# Shaping a nanobody against a Bacillaceae glutaredoxin family protein

The target is a glutaredoxin family protein from Bacillaceae, or possibly one domain of it.

Target sequence: MEQVTLFTITSCIDCYKMKQHLKVRNIPFVEVNVMEQPERLKDLIKVAGECQVPFLLKGKEVLFLEDLS

Starting nanobody: QVQLVESGGGLVQTGDSLRLSCAASGRFFDDGPMGWFRQAPGKERELVAAIIEVGSETYYADFAKGRFTISRDNAKNMLYLRMSSLKPEDTAVYYCAAVLFWKKDGKPYISIYWGQGTQVTVSS

Predicted starting complex, target first:
């Protein structure tokens, strides 16, 4: 079963807005702050190159808010 | 831009120790995580150890706990992995990775940089 993970950084307004969007849409998620959780570096190998924050990961697929219809 | 260059790999025997080095060039990494990954033939790349500069918080995969030590020298822009009690199962290409935080048009981004890898071969 694939879980939606929201990747954030500290002091990020867009991250706060994304969390509110997910909550309003009743999409369950786990938040990972990439600045504070060194063990989650393992999840970042699935992201090629550069990526705008916040972003969503589901399985091996990176998604953005636009991808949640 | 950031370049990562690993060194220190080689052929060693079971039980030996080895220290891998990763020289980072370019901008300083402000609190971004760095880590070591490895990839054995026919397997996916897996996290070995990671470190956050602030507070020196570290993570080790189960197979690395008690045998490997990650450390960081920010004055020299170096990341290290000291490996001890090496086993044939540790045979792999070891990669250094670094996360850079940056902004474009007021929006935050991350970039992940990888070295080219250094081969570690542990014989019986």

The site includes a largely helical stretch of the target from Pro38 to Ile45, loops carrying Ile9, Val34 to Glu36 and Gly49 to Val53, and nearby Asp14 and Phe55. The binder's framework and CDR2 meet the helical stretch, while CDR3 runs along the loops. All structures and binding effects described here are computational predictions, with no experimental measurement behind them.

Residues are numbered sequentially along each chain, not by an antibody scheme. Each mutant is made from, and compared with, the best binder so far, called the template.

## 1. K104R and I110M

What happens when CDR3 takes K104R and I110M?

Result: The mutant ranks better and becomes the template. Binder Lys104 had no stable partner, whereas Arg104 forms a salt bridge with target Glu50. Binder Met110 keeps the isoleucine's backbone hydrogen bond to target Cys51 and its contacts with Val53 and Phe55, and also reaches target Leu44. Binder Tyr109 loses a hydrogen bond to target Gln52. The charge pair, the wider hydrophobic contact or both may explain the gain.

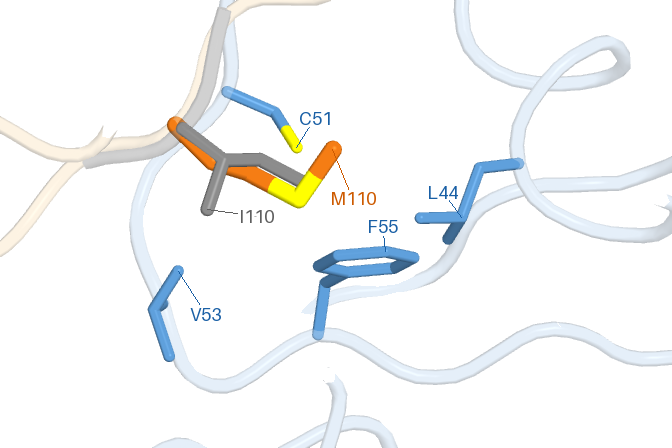
I110M beside target Leu44, Cys51, Val53 and Phe55, with the old side chain gray, the new one orange and target residues blue. Each close-up shows one of several predicted models, with close polar atoms joined by dashes; only those that persist from model to model count as bonds in the text.

## 2. D31Q and Y109N

How does D31Q in CDR1 fare alongside Y109N in CDR3?

Result: Predicted affinity decreases. Binder position 31 only grazes target Met35 either way. Binder Asn109 still lies against target Cys51 and Gln52 and hydrogen bonds to the latter's backbone, but binder Pro33 loses target Val34. A small amide may be a poor replacement for the broad tyrosine ring.

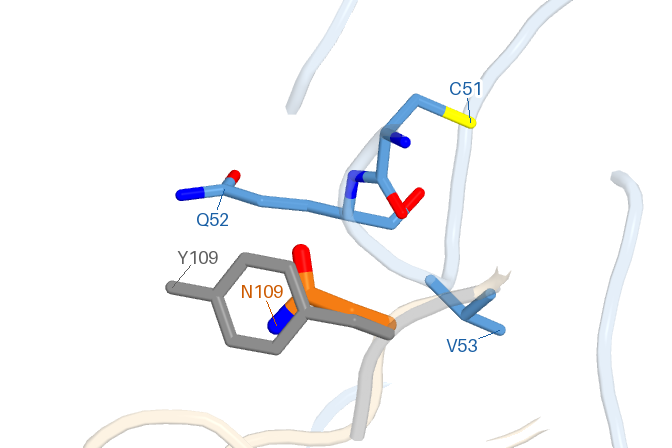
Y109N with target Cys51, Gln52 and Val53.

## 3. Y109R and I112L

What do Y109R and I112L do in CDR3?

Result: The mutant ranks worse. Binder Arg109 keeps the tyrosine's partners and adds a salt bridge to target Glu50. Binder position 112 trades target Leu44 for Ile45 and gains a backbone hydrogen bond to Gly49, while binder Pro33 leaves target Val34. With new bonds forming, the contacts do not readily explain the decline.

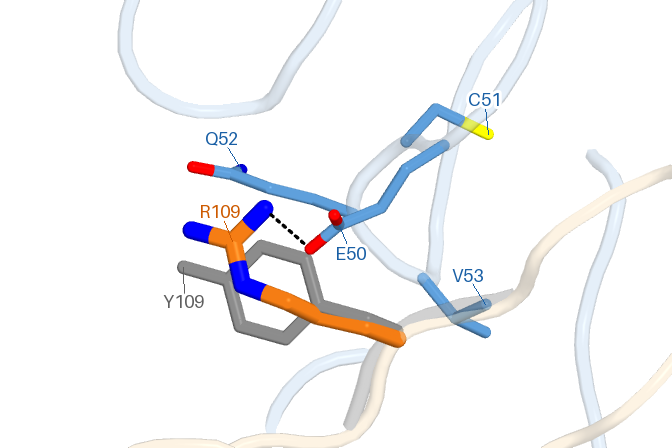
Y109R with target Glu50, Cys51, Gln52 and Val53.

## 4. D31P, G35D and A50V

What follows from D31P and G35D in CDR1 with A50V in CDR2?

Result: This is expected to be a much weaker binder. Binder Val50 touches target Pro38 and Leu41 as alanine did, and binder Pro31 makes no lasting contact. Binder Asp35 puts a charge close to target Leu41, which may be costly in such hydrophobic surroundings. Binder Phe37 also loses that leucine, and binder Pro33 loses target Val34.

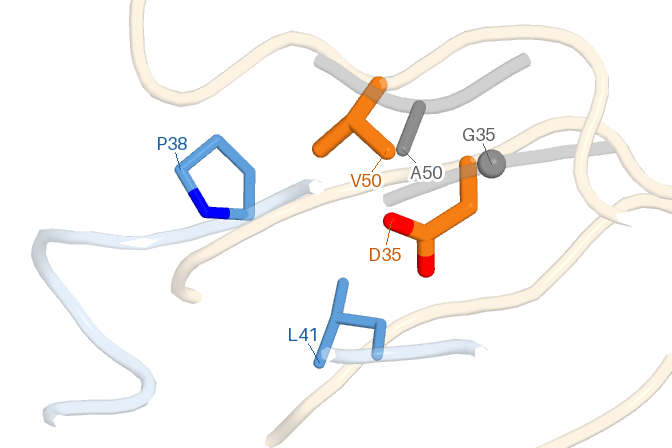
A50V and G35D with target Pro38 and Leu41.

## 5. G32H and I52T

How does the template respond to G32H in CDR1 and I52T in CDR2?

Result: The modelled interaction gets stronger, and both substitutions are carried forward. Binder His32, like glycine, has no stable target contact, and binder Thr52 keeps target Glu36 and Pro38. The changes lie elsewhere: binder Val99 gains target Leu41 and Leu44, binder Ser111 hydrogen bonds to the backbone of target Gly49, and binder Ile112 releases target Leu44. The benefit may be indirect, through how the loops settle.

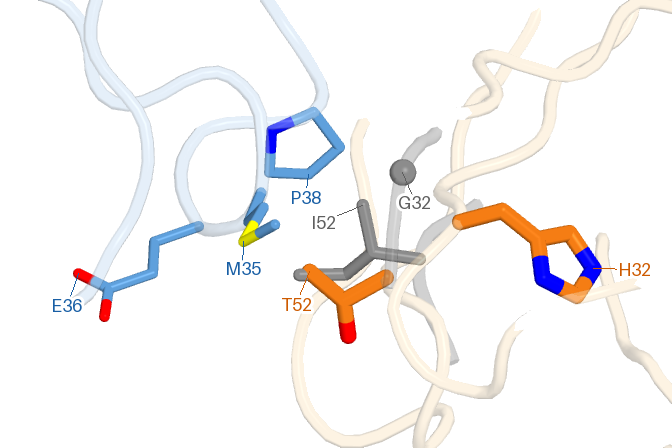
I52T and G32H with target Met35, Glu36 and Pro38.

## 6. Y59S and S111I

What is the effect of Y59S in CDR2 with S111I in CDR3?

Result: The mutant ranks far worse, and its position on the target cannot be predicted reliably. In the template, binder Tyr59 covers target Pro38 and Glu39, and binder Ser111 bonds to target Gly49 and touches Glu50. Removing the ring or the serine hydroxyl could be responsible.

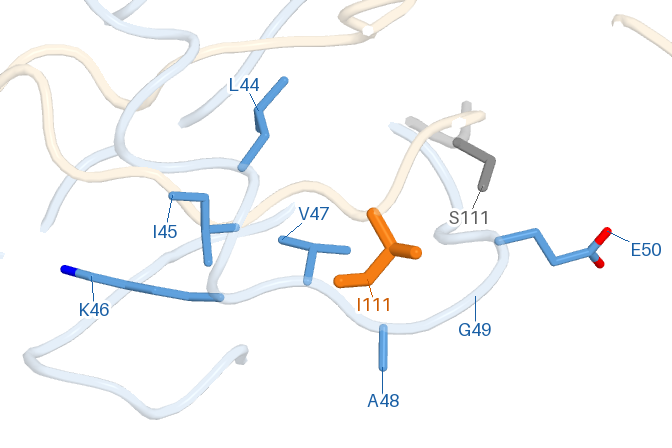
S111I laid onto the template's pose, with target Leu44 through Glu50.

## 7. V99L and P108F

What comes of enlarging two CDR3 residues with V99L and P108F?

Result: Predicted affinity is about unchanged, and the template stays. Binder Leu99 meets target Val34, Leu41 and Leu44 just as valine did. Binder Phe108 keeps target Ile9 and the backbone hydrogen bond to Val53, though it no longer nestles against that valine. Contacts shift elsewhere too, but the pair appears tolerated.

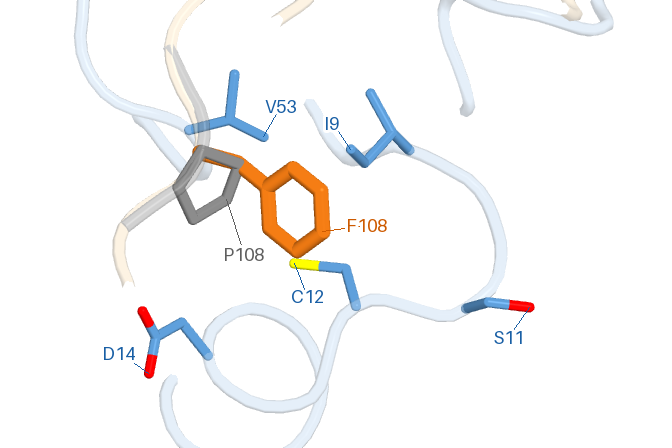
P108F with target Ile9, Ser11, Cys12, Asp14 and Val53.

## 8. Y59V, R104K and Y109Q

How does Y59V in CDR2 combine with R104K and Y109Q in CDR3?

Result: Predicted affinity decreases sharply. Binder Val59 still touches target Pro38 and Glu39, and binder Lys104 retains the salt bridge to target Glu50. Binder Gln109 keeps target Gln52 but exchanges Cys51 for Glu50. So little changes in the pairings that the cost may lie in the lost surface of two aromatic rings.

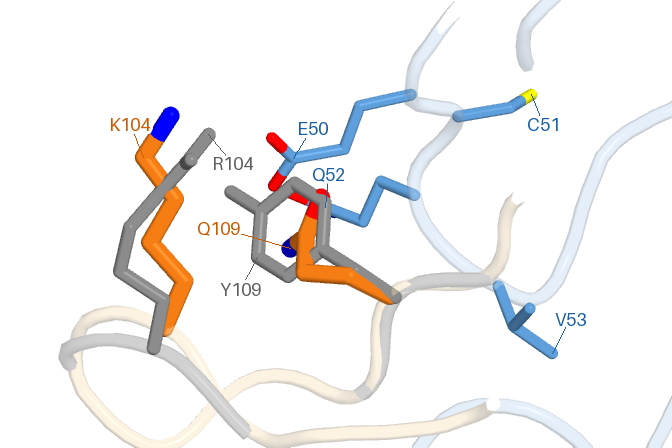
Y109Q and R104K with target Glu50, Cys51, Gln52 and Val53.

## 9. D31G, T52Q and Y59D

What if CDR1 takes D31G while CDR2 takes T52Q and Y59D?

Result: The combination is expected to hurt. Binder position 31 loses target Met35, binder position 52 loses target Glu36, and binder Val99 loses target Leu41 and Leu44. Binder Asp59 gives up target Pro38 and sits against Glu39, where like charges may repel.

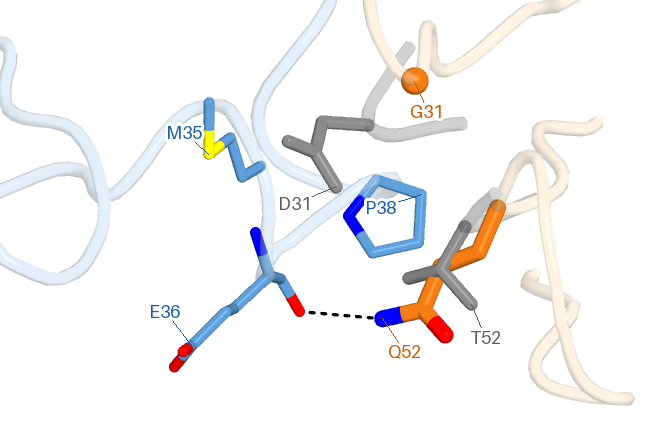
T52Q and D31G with target Met35, Glu36 and Pro38.

## 10. G35M and T52K

Where do G35M in CDR1 and T52K in CDR2 leave the design?

Result: The modelled interaction gets weaker. Binder Met35 rests on target Leu41, which glycine only skimmed, and binder Lys52 adds a salt bridge to target Glu36. However, binder Phe37 loses target Leu41 and binder Pro33 loses target Val34. The longer side chains may displace existing packing.

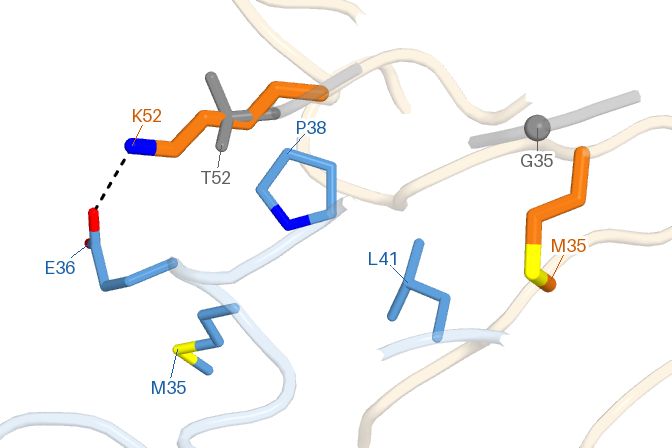
T52K and G35M with target Met35, Glu36, Pro38 and Leu41.

## 11. P33N, W102F and Y109I

What does P33N in CDR1 do together with W102F and Y109I in CDR3?

Result: A weaker binder is expected. Binder Asn33 replaces the proline's nonpolar contacts on target Val34 and Leu41 with a hydrogen bond to the Val34 backbone. Binder Phe102 stays on target Glu50, while binder Ile109 moves from target Cys51 to Glu50 and binder Met110 loses target Val53. Reduced hydrophobic packing is a plausible cause.

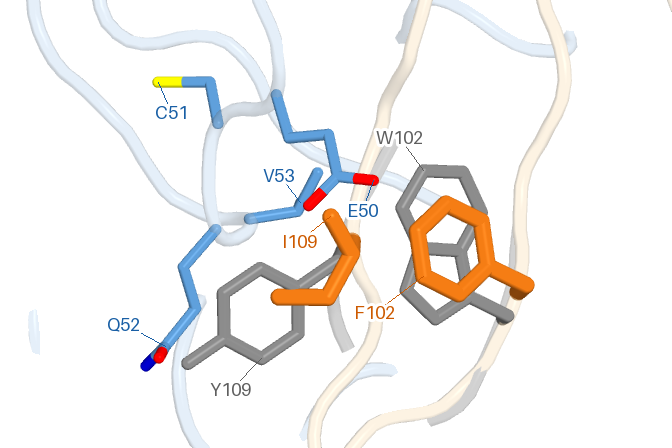
Y109I and W102F with target Glu50, Cys51, Gln52 and Val53.

## 12. F101Y and Y109D

How does CDR3 fare with F101Y and Y109D?

Result: The mutant ranks far worse, with no dependable model of the complex. Binder Phe101 had occupied a nonpolar patch of target Ile9, Val34 and Met35, where a hydroxyl may be unwelcome. Binder Asp109 removes the ring from target Cys51 and Gln52 and could repel nearby Glu50.

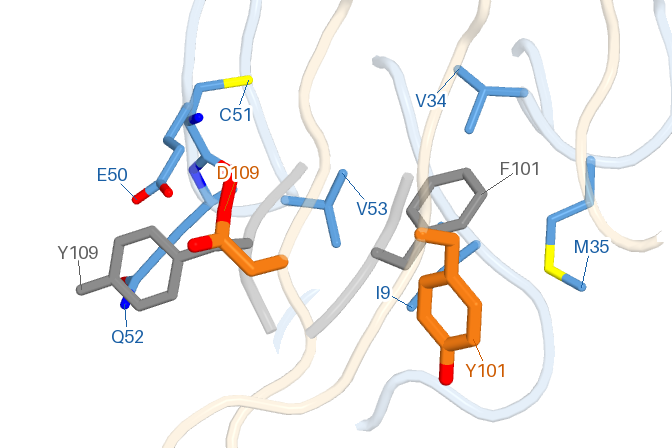
F101Y and Y109D with target Ile9, Val34, Met35 and Glu50 through Val53.

## 13. S56G, F101I and S111R

What happens with S56G in CDR2 plus F101I and S111R in CDR3?

Result: Predicted affinity increases, and all three substitutions join the template. Binder position 56 has no consistent target contact before or after. Binder Ile101 keeps target Ile9 and Met35 but not Val34, and binder Ile112 regains target Leu44. Binder Arg111 lacks the serine's hydrogen bond and lies along target Gly49 and Glu50. Its charge may suit that acidic spot, though no salt bridge appears and no single substitution can be credited.

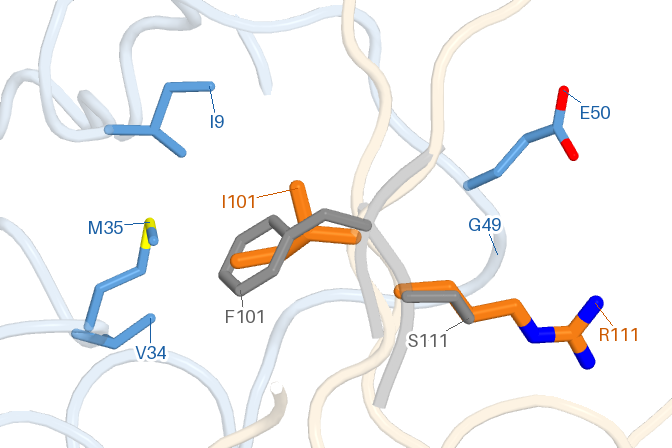
F101I and S111R with target Ile9, Val34, Met35, Gly49 and Glu50.

## 14. A50I, V99L and M110R

What is the effect of A50I in CDR2 with V99L and M110R in CDR3?

Result: They are expected to hurt greatly, and no trustworthy binding arrangement emerges. Binder Met110 had sat among target Val34, Leu44, Val53 and Phe55, probably a poor place for a charge. Binder Ile50 may crowd target Pro38, which alanine touched. V99L, facing target Leu41 and Leu44, is less suspect because mutant 7 tolerated it.

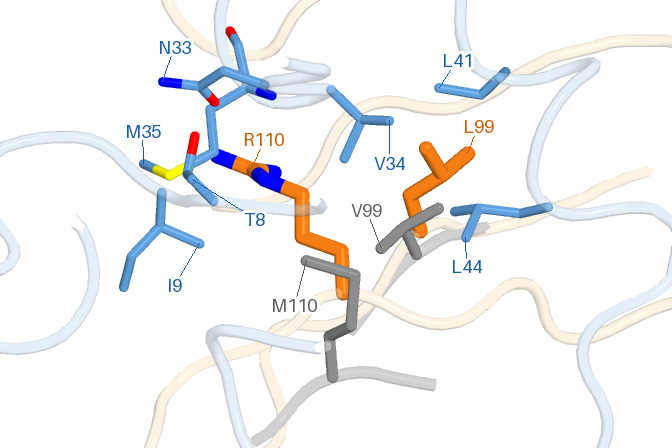
M110R and V99L laid onto the template's pose, with target Ile9, Val34, Met35, Leu41 and Leu44.

## 15. T52A and R111Y

How do T52A in CDR2 and R111Y in CDR3 compare with the template?

Result: The modelled interaction gets much weaker. Binder Ala52 still touches target Pro38, while binder Tyr111 leaves target Gly49 and hydrogen bonds to Glu50. Binder Pro33, Val99 and Met110 lose target Leu41, Leu44 and Val53, respectively. This loosened packing, or the missing positive charge, may account for the drop.

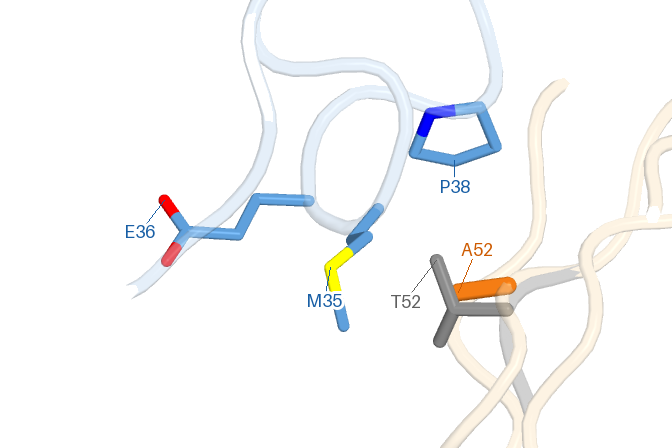
T52A with target Met35, Glu36 and Pro38.

## 16. R104G, P108A and Y109I

What comes of R104G, P108A and Y109I in CDR3?

Result: Predicted affinity decreases steeply. Binder Gly104 cannot form the salt bridge to target Glu50. Binder Ala108 keeps its backbone hydrogen bond but loses the proline's packing against target Ile9 and Val53. Binder Ile109 touches target Glu50 in place of Cys51 and Gln52. Together these losses probably loosen the loop's hold.

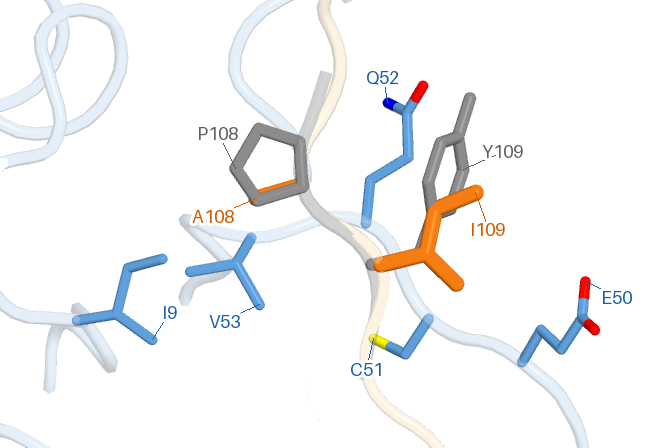
P108A and Y109I with target Ile9 and Glu50 through Val53.

## The best design and what the target wants

Mutant 13 is the best overall and ranks far better than the start, with a confidently predicted interface. It carries G32H, I52T, S56G, F101I, K104R, I110M and S111R.

Final sequence: QVQLVESGGGLVQTGDSLRLSCAASGRFFDDHPMGWFRQAPGKERELVAAITEVGGETYYADFAKGRFTISRDNAKNMLYLRMSSLKPEDTAVYYCAAVLIWKRDGKPYMRIYWGQGTQVTVSS

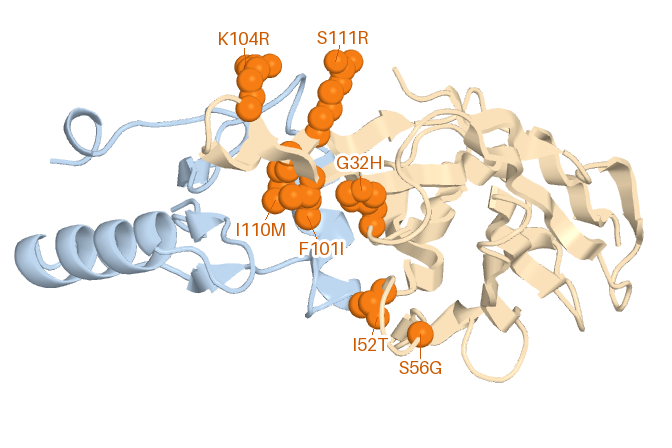
The final complex, with the target pale blue, the binder pale orange and side chains that differ from the start as orange spheres.

The predictions favor a hydrophobic core. Binder Pro33, Phe37, Val99, Ile112 and Trp114 cover target Leu41, Leu44 and Ile45, and binder Ile101 meets target Ile9 and Met35. A flexible nonpolar side chain at binder position 110 spans target Val34, Leu44, Val53 and Phe55. Backbone hydrogen bonds from binder Pro108 and Met110 fasten CDR3 to target Val53 and Cys51.

Around this core, they favor positive charge, with binder Arg104 and Arg111 near target Glu50 and binder Lys107 at target Asp14. They also favor compact binder Ala50 and Thr52 against target Pro38, and tyrosines at binder positions 59 and 109. Every mutant that replaces either tyrosine ranks worse, although each carries other substitutions too.

The predictions argue against placing charge in the hydrophobic patches, enlarging binder Gly35 or Ala50, and giving up established packing for an extra hydrogen bond or salt bridge.